Scientist: What surface does the binder cover on our target, an actinomycete polyketide synthase sequence?

Target: MSDTITATPQTPAEIRDWLAQRVGYYLERPAADIDGSVPLTQYGLDSVYAFALCGDIEDTLDLPVDPTLVWDVDTVDALSAHLAELIAAR

Starting binder: NNSSELSSKEIRTRIFLRDLLEEIQSRYRDFLKEVEEEGGKMSPSQEKRYLTFEKAFDRLKRYLN

The predicted pose of the binder on its target:
Amino acid sequence: MSDTITATPQTPAEIRDWLAQRVGYYLERPAADIDGSVPLTQYGLDSVYAFALCGDIEDTLDLPVDPTLVWDVDTVDALSAHLAELIAAR
Amino acid sequence: NNSSELSSKEIRTRIFLRDLLEEIQSRYRDFLKEVEEEGGKMSPSQEKRYLTFEKAFDRLKRYLN
């Protein structure tokens, strides 16, 4: 369905690009318009989409994360760095 | 963990998730009312939001179960 050549993002850059794409999907904006240093709440990402993004992260990266993650780590840049660290540590 | 020992963080997380469930249920009711007021047909944007609600409820039930 949304399978690509790289089914799971692995590198920090792939994770960041994937996050921008998911955020853009929920906000109905191109991924390129997502500034990775801007808090997602400033873009208007509501609680339903923030929680959905947590679910996407867990499901796509096969990575158990706190369900509060997007409230605690609230930019694409910070999320991608944090997720890359968790992946490297497993 | 089961019922033997919950940390203060786990308790706060469960409270957060219970509050989130109530908020999402309220948003879902508002969303369904909006769809009904527009004739009951979901636009593509509304279909995405509907599926997002469905996924959120499934995940919340797993956490809170």

Colleague: A mostly helical patch, with the target's V48, Y49, F51, P67 and W71 offering nonpolar surface among acidic residues. The binder meets it with a first helix, contacting from K9 to R27, and a second, from S45 to Y63. All structures and binding outcomes here are model predictions, not measurements.

Scientist: The first round makes the binder swaps T13->M, F16->K and R49->K. What happens?

Colleague: Predicted affinity is much lower. M13 still touches the target's P67, but K16 gives up phenylalanine's packing against T68 and W71. K49 loses arginine's salt bridge to the target's D46 and hydrogen bond to Y49, so keeping the charge does not preserve the contacts.

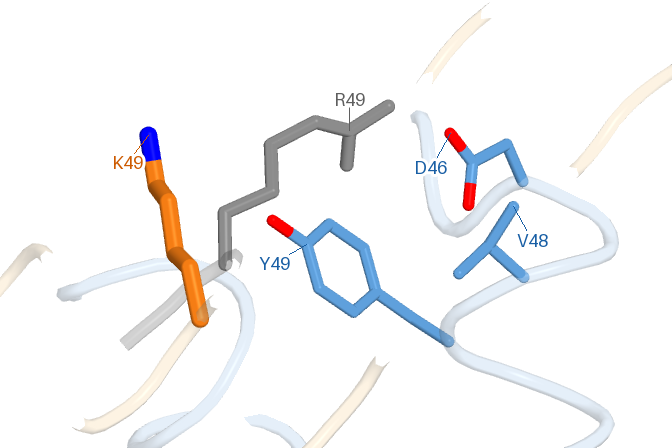
R49->K by the target's D46, V48 and Y49, with the old side chain gray, the new orange and target residues blue. Each close-up shows one of several predicted models, with close polar atoms joined by dashes; only those that persist from model to model count as bonds in the text.

Scientist: What about L17->W, A56->Q and R59->L?

Colleague: Predicted affinity is far lower, with no reliable pose to interpret. Originally L17 touches the target's P67, A56 its F51, and R59 pairs with its E58 and D59. Crowding and lost salt bridges are both plausible.

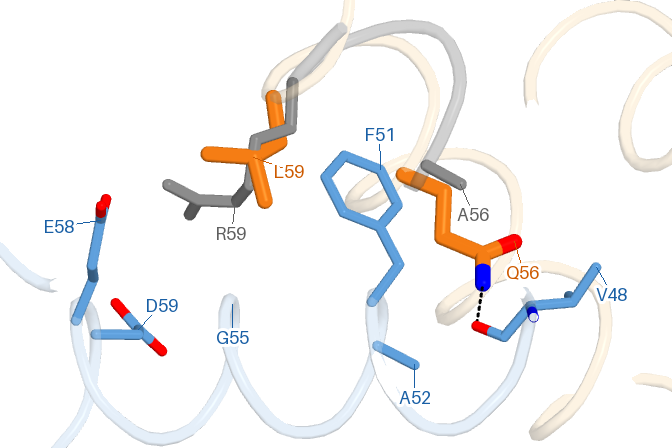
R59->L and A56->Q near the target's F51, E58 and D59.

Scientist: And E23->R, F53->M and Y63->L?

Colleague: Again, much lower predicted affinity. R23 keeps a hydrogen bond to the target's S47, but M53 loses steady contact with V48. L63 retains packing against the target's F51 and P67, without tyrosine's hydroxyl to bond to E58.

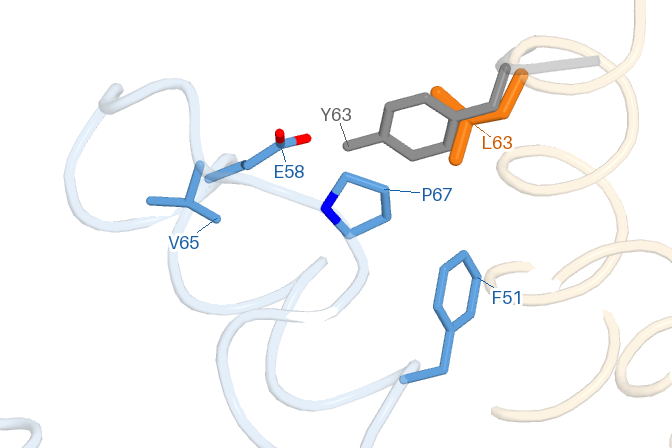
Y63->L beside the target's F51, E58 and P67.

Scientist: How do L17->D, E23->K and Y63->M fare?

Colleague: Predicted affinity is far lower, and the model cannot place the binder confidently. Aspartate puts a charge where leucine met the target's nonpolar P67, which may be costly, though the other swaps could contribute.

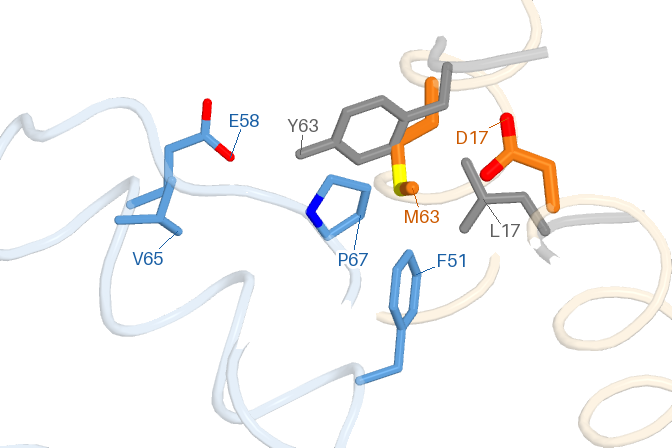
Y63->M and L17->D, laid onto the earlier design's pose, near the target's F51, E58 and P67.

Scientist: Suppose we pair F16->Y with F53->R?

Colleague: That makes predicted affinity much lower. Y16 keeps the target's T68 and W71 and adds a hydrogen bond to the S47 backbone. However, charged R53 only grazes the target's V48, where phenylalanine packed, and the binder's R49 loses its salt bridge.

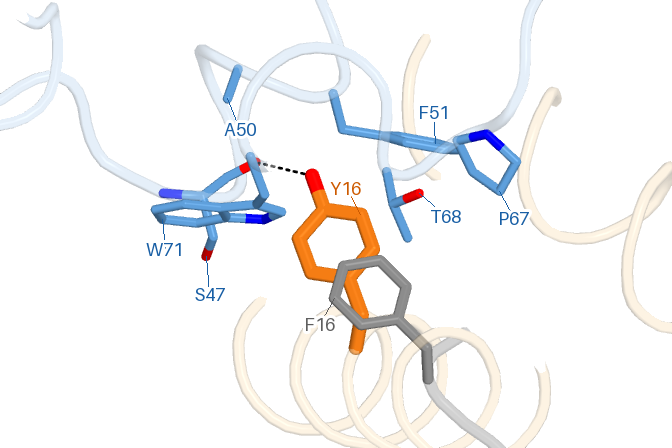
F16->Y among the target's S47, T68 and W71.

Scientist: And F16->Y with S45->F and K48->R?

Colleague: Predicted affinity is far lower here too. Y16 now hydrogen-bonds to the target's W71. F45 cannot replace serine's hydrogen bond to the target's E28, while R48 loses lysine's salt bridge to E28 and bond to the Y25 backbone. Those polar losses may outweigh the gain.

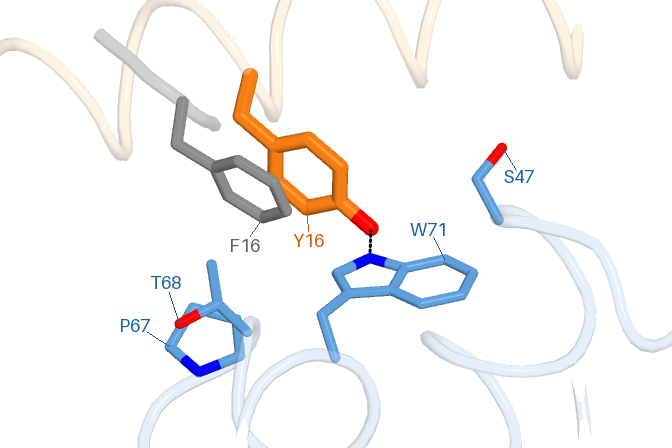
F16->Y near the target's P67, T68 and W71.

Scientist: What do A56->V and L60->I do on the second helix?

Colleague: Predicted affinity is higher, and both carry forward in the running best. V56 reaches the target's A52 as well as F51, and I60 keeps leucine's contact with F51. The binder's F16 also gains P67, and its L17 gains F51. The branched side chains probably tighten the nonpolar fit, though their effects are inseparable.

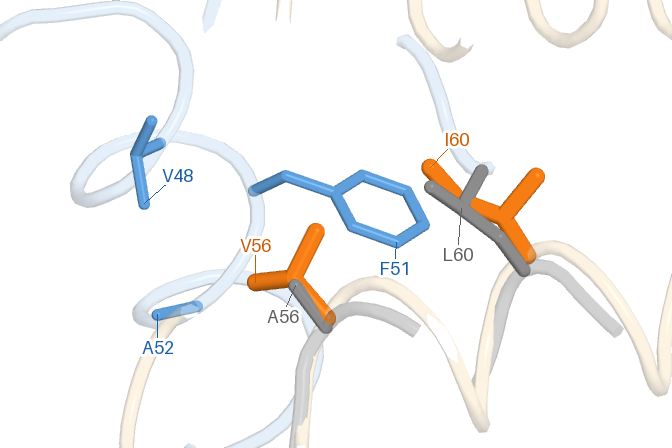
A56->V and L60->I by the target's V48, F51 and A52.

Scientist: From there, L17->Y and I24->V?

Colleague: Predicted affinity is much lower. Y17 still meets the target's F51 and P67, and V24 its V48, so those contacts explain little. The binder's R49 loses its hold on D46 and Y49, perhaps because the bulkier tyrosine shifts the fit.

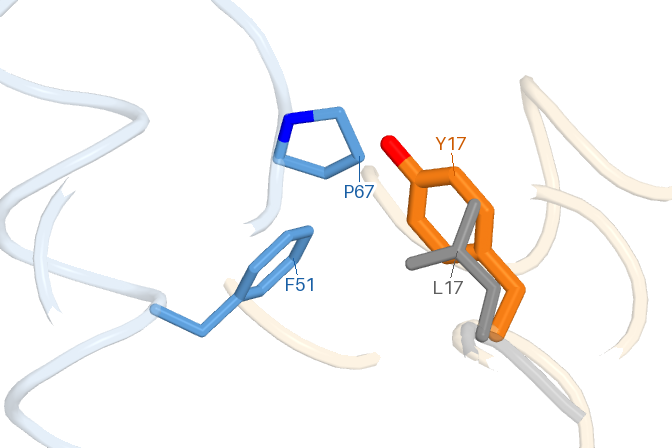
L17->Y against the target's F51 and P67.

Scientist: How about F16->E, E23->G and Y63->F?

Colleague: The result is far lower predicted affinity and no trustworthy pose. Glutamate replaces a ring lying against the target's P67, T68 and W71. Glycine removes the side chain bonding to its S47 and may loosen the helix, while F63 drops a hydroxyl. The cause remains uncertain.

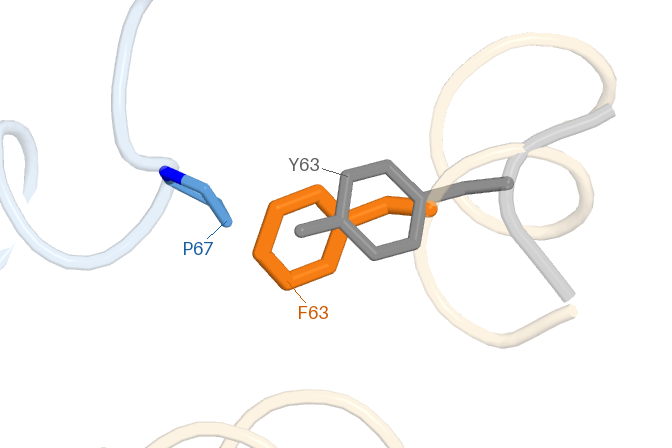
Y63->F beside the target's P67.

Scientist: Take F16->Q, R27->I and S45->Q.

Colleague: Predicted affinity is lower. Q16 keeps the target's T68 but loses P67 and W71. I27 and Q45 still touch the target's V48 and E28, respectively, but the hydrogen bonds to S47 and E28 disappear.

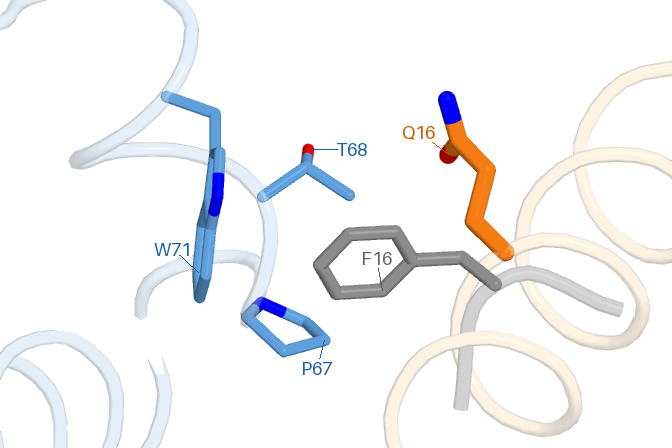
F16->Q near the target's P67, T68 and W71.

Scientist: What comes of F16->T, S45->N and R49->V?

Colleague: Much lower predicted affinity. Small T16 reaches only the target's W71, N45 makes no lasting contact, and V49 has neither the charge nor the length to bridge to the target's D46.

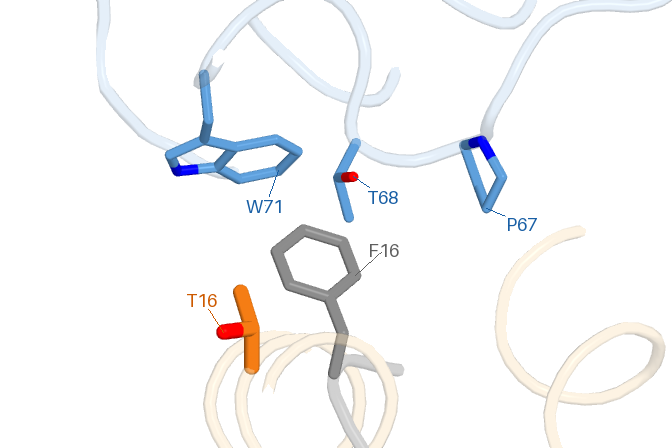
F16->T facing the target's P67, T68 and W71.

Scientist: And F16->H with R49->K?

Colleague: Predicted affinity is far lower. H16 merely brushes the target's T68, suggesting that a smaller, polar ring is a poor substitute. K49 again misses the target's D46 and hardly reaches Y49.

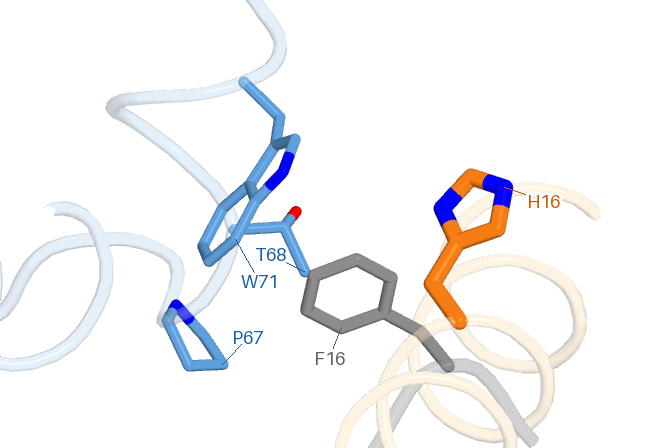
F16->H alongside the target's P67, T68 and W71.

Scientist: What about I24->V, R27->M and Y63->K?

Colleague: This round, predicted affinity is higher, and all three enter the running best. V24 still meets the target's V48. M27 gives up the hydrogen bond to S47 but lies against D46 and V48. K63 trades the target's P67 for F51 and a salt bridge to E58, plausibly suiting a spot where nonpolar surface borders an acid. Since V24 also appeared in a losing round, its companions evidently matter.

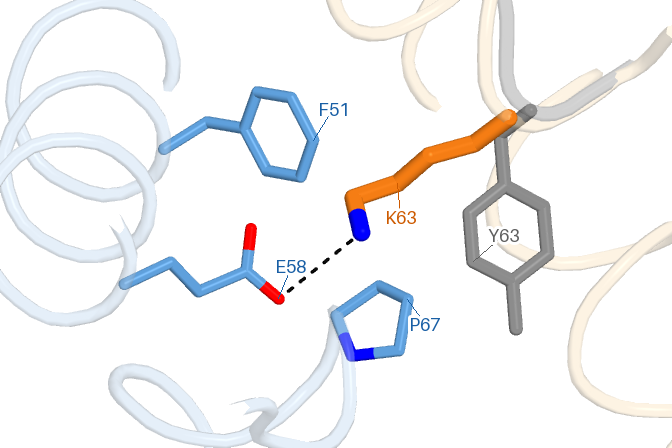
Y63->K among the target's F51, E58 and P67.

Scientist: On that design, E23->R and V56->Q?

Colleague: Predicted affinity is much lower. R23 preserves the bond to the target's S47. Q56 gains a hydrogen bond to the target's V48 backbone but loses F51, so a polar group may be poor compensation for valine's packing.

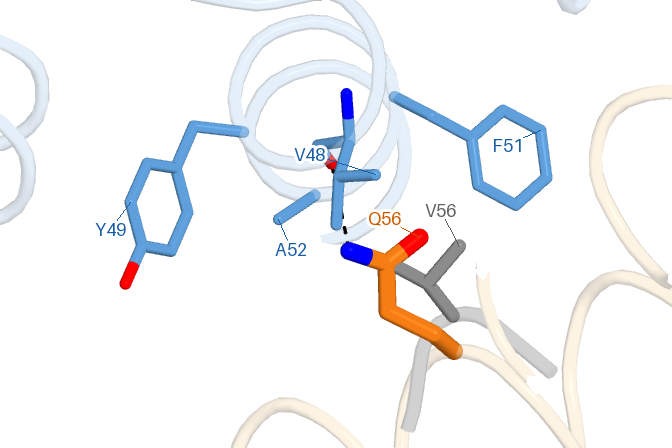
V56->Q by the target's V48, F51 and A52.

Scientist: How do L17->D and V24->A compare?

Colleague: They leave predicted affinity far lower. D17 scarcely reaches the target's F51 and P67, and A24 nearly loses V48. Both remove nonpolar bulk from the first helix, probably leaving gaps.

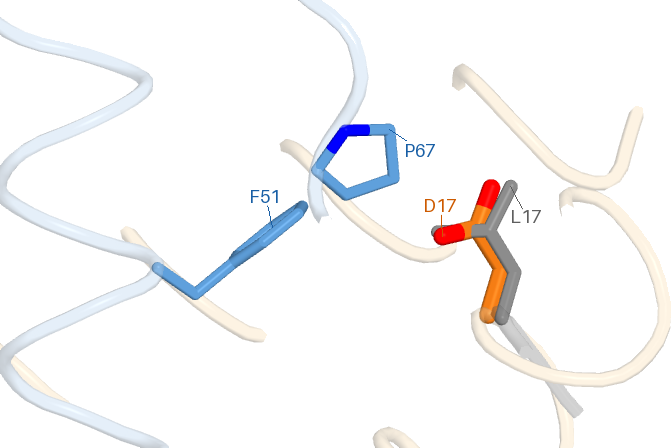
L17->D near the target's F51 and P67.

Scientist: And T13->I with T52->V?

Colleague: Predicted affinity is about unchanged, so neither is kept. I13 touches the target's P67 as threonine did, and V52 adds Y26 while retaining Y49. Extra nonpolar character here brings no evident benefit.

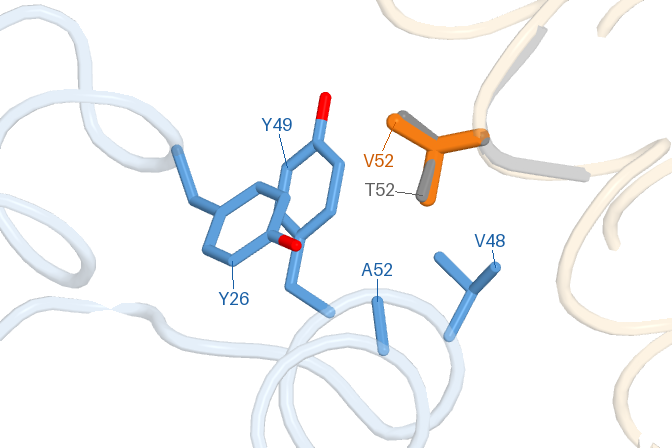
T52->V near the target's Y26 and Y49.

Scientist: Which design is best overall?

Colleague: The one carrying I24->V, R27->M, A56->V, L60->I and Y63->K. Its predicted affinity is much higher than the starting binder's, and its interface is modelled confidently.

Final binder: NNSSELSSKEIRTRIFLRDLLEEVQSMYRDFLKEVEEEGGKMSPSQEKRYLTFEKVFDRIKRKLN

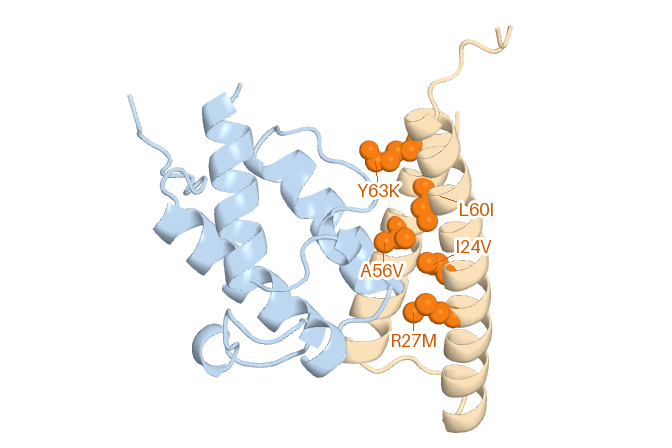
The final complex, target pale blue and binder pale orange, with side chains changed from the start as orange spheres.

Scientist: So what does this target want?

Colleague: The predictions favor a nonpolar core of binder F16, L17, L20, V56 and I60 over the target's F51, P67 and W71, with binder V24, M27 and F53 covering V48. Around it, they favor binder S45 and K48 at the target's E28, R49 at its D46, and R59 and K63 at its E58 and D59 patch. They argue against polar or charged swaps in the core, enlarging L17, shrinking V24, or replacing R49 even with lysine. Because the swaps came in groups, each single-position preference remains an inference.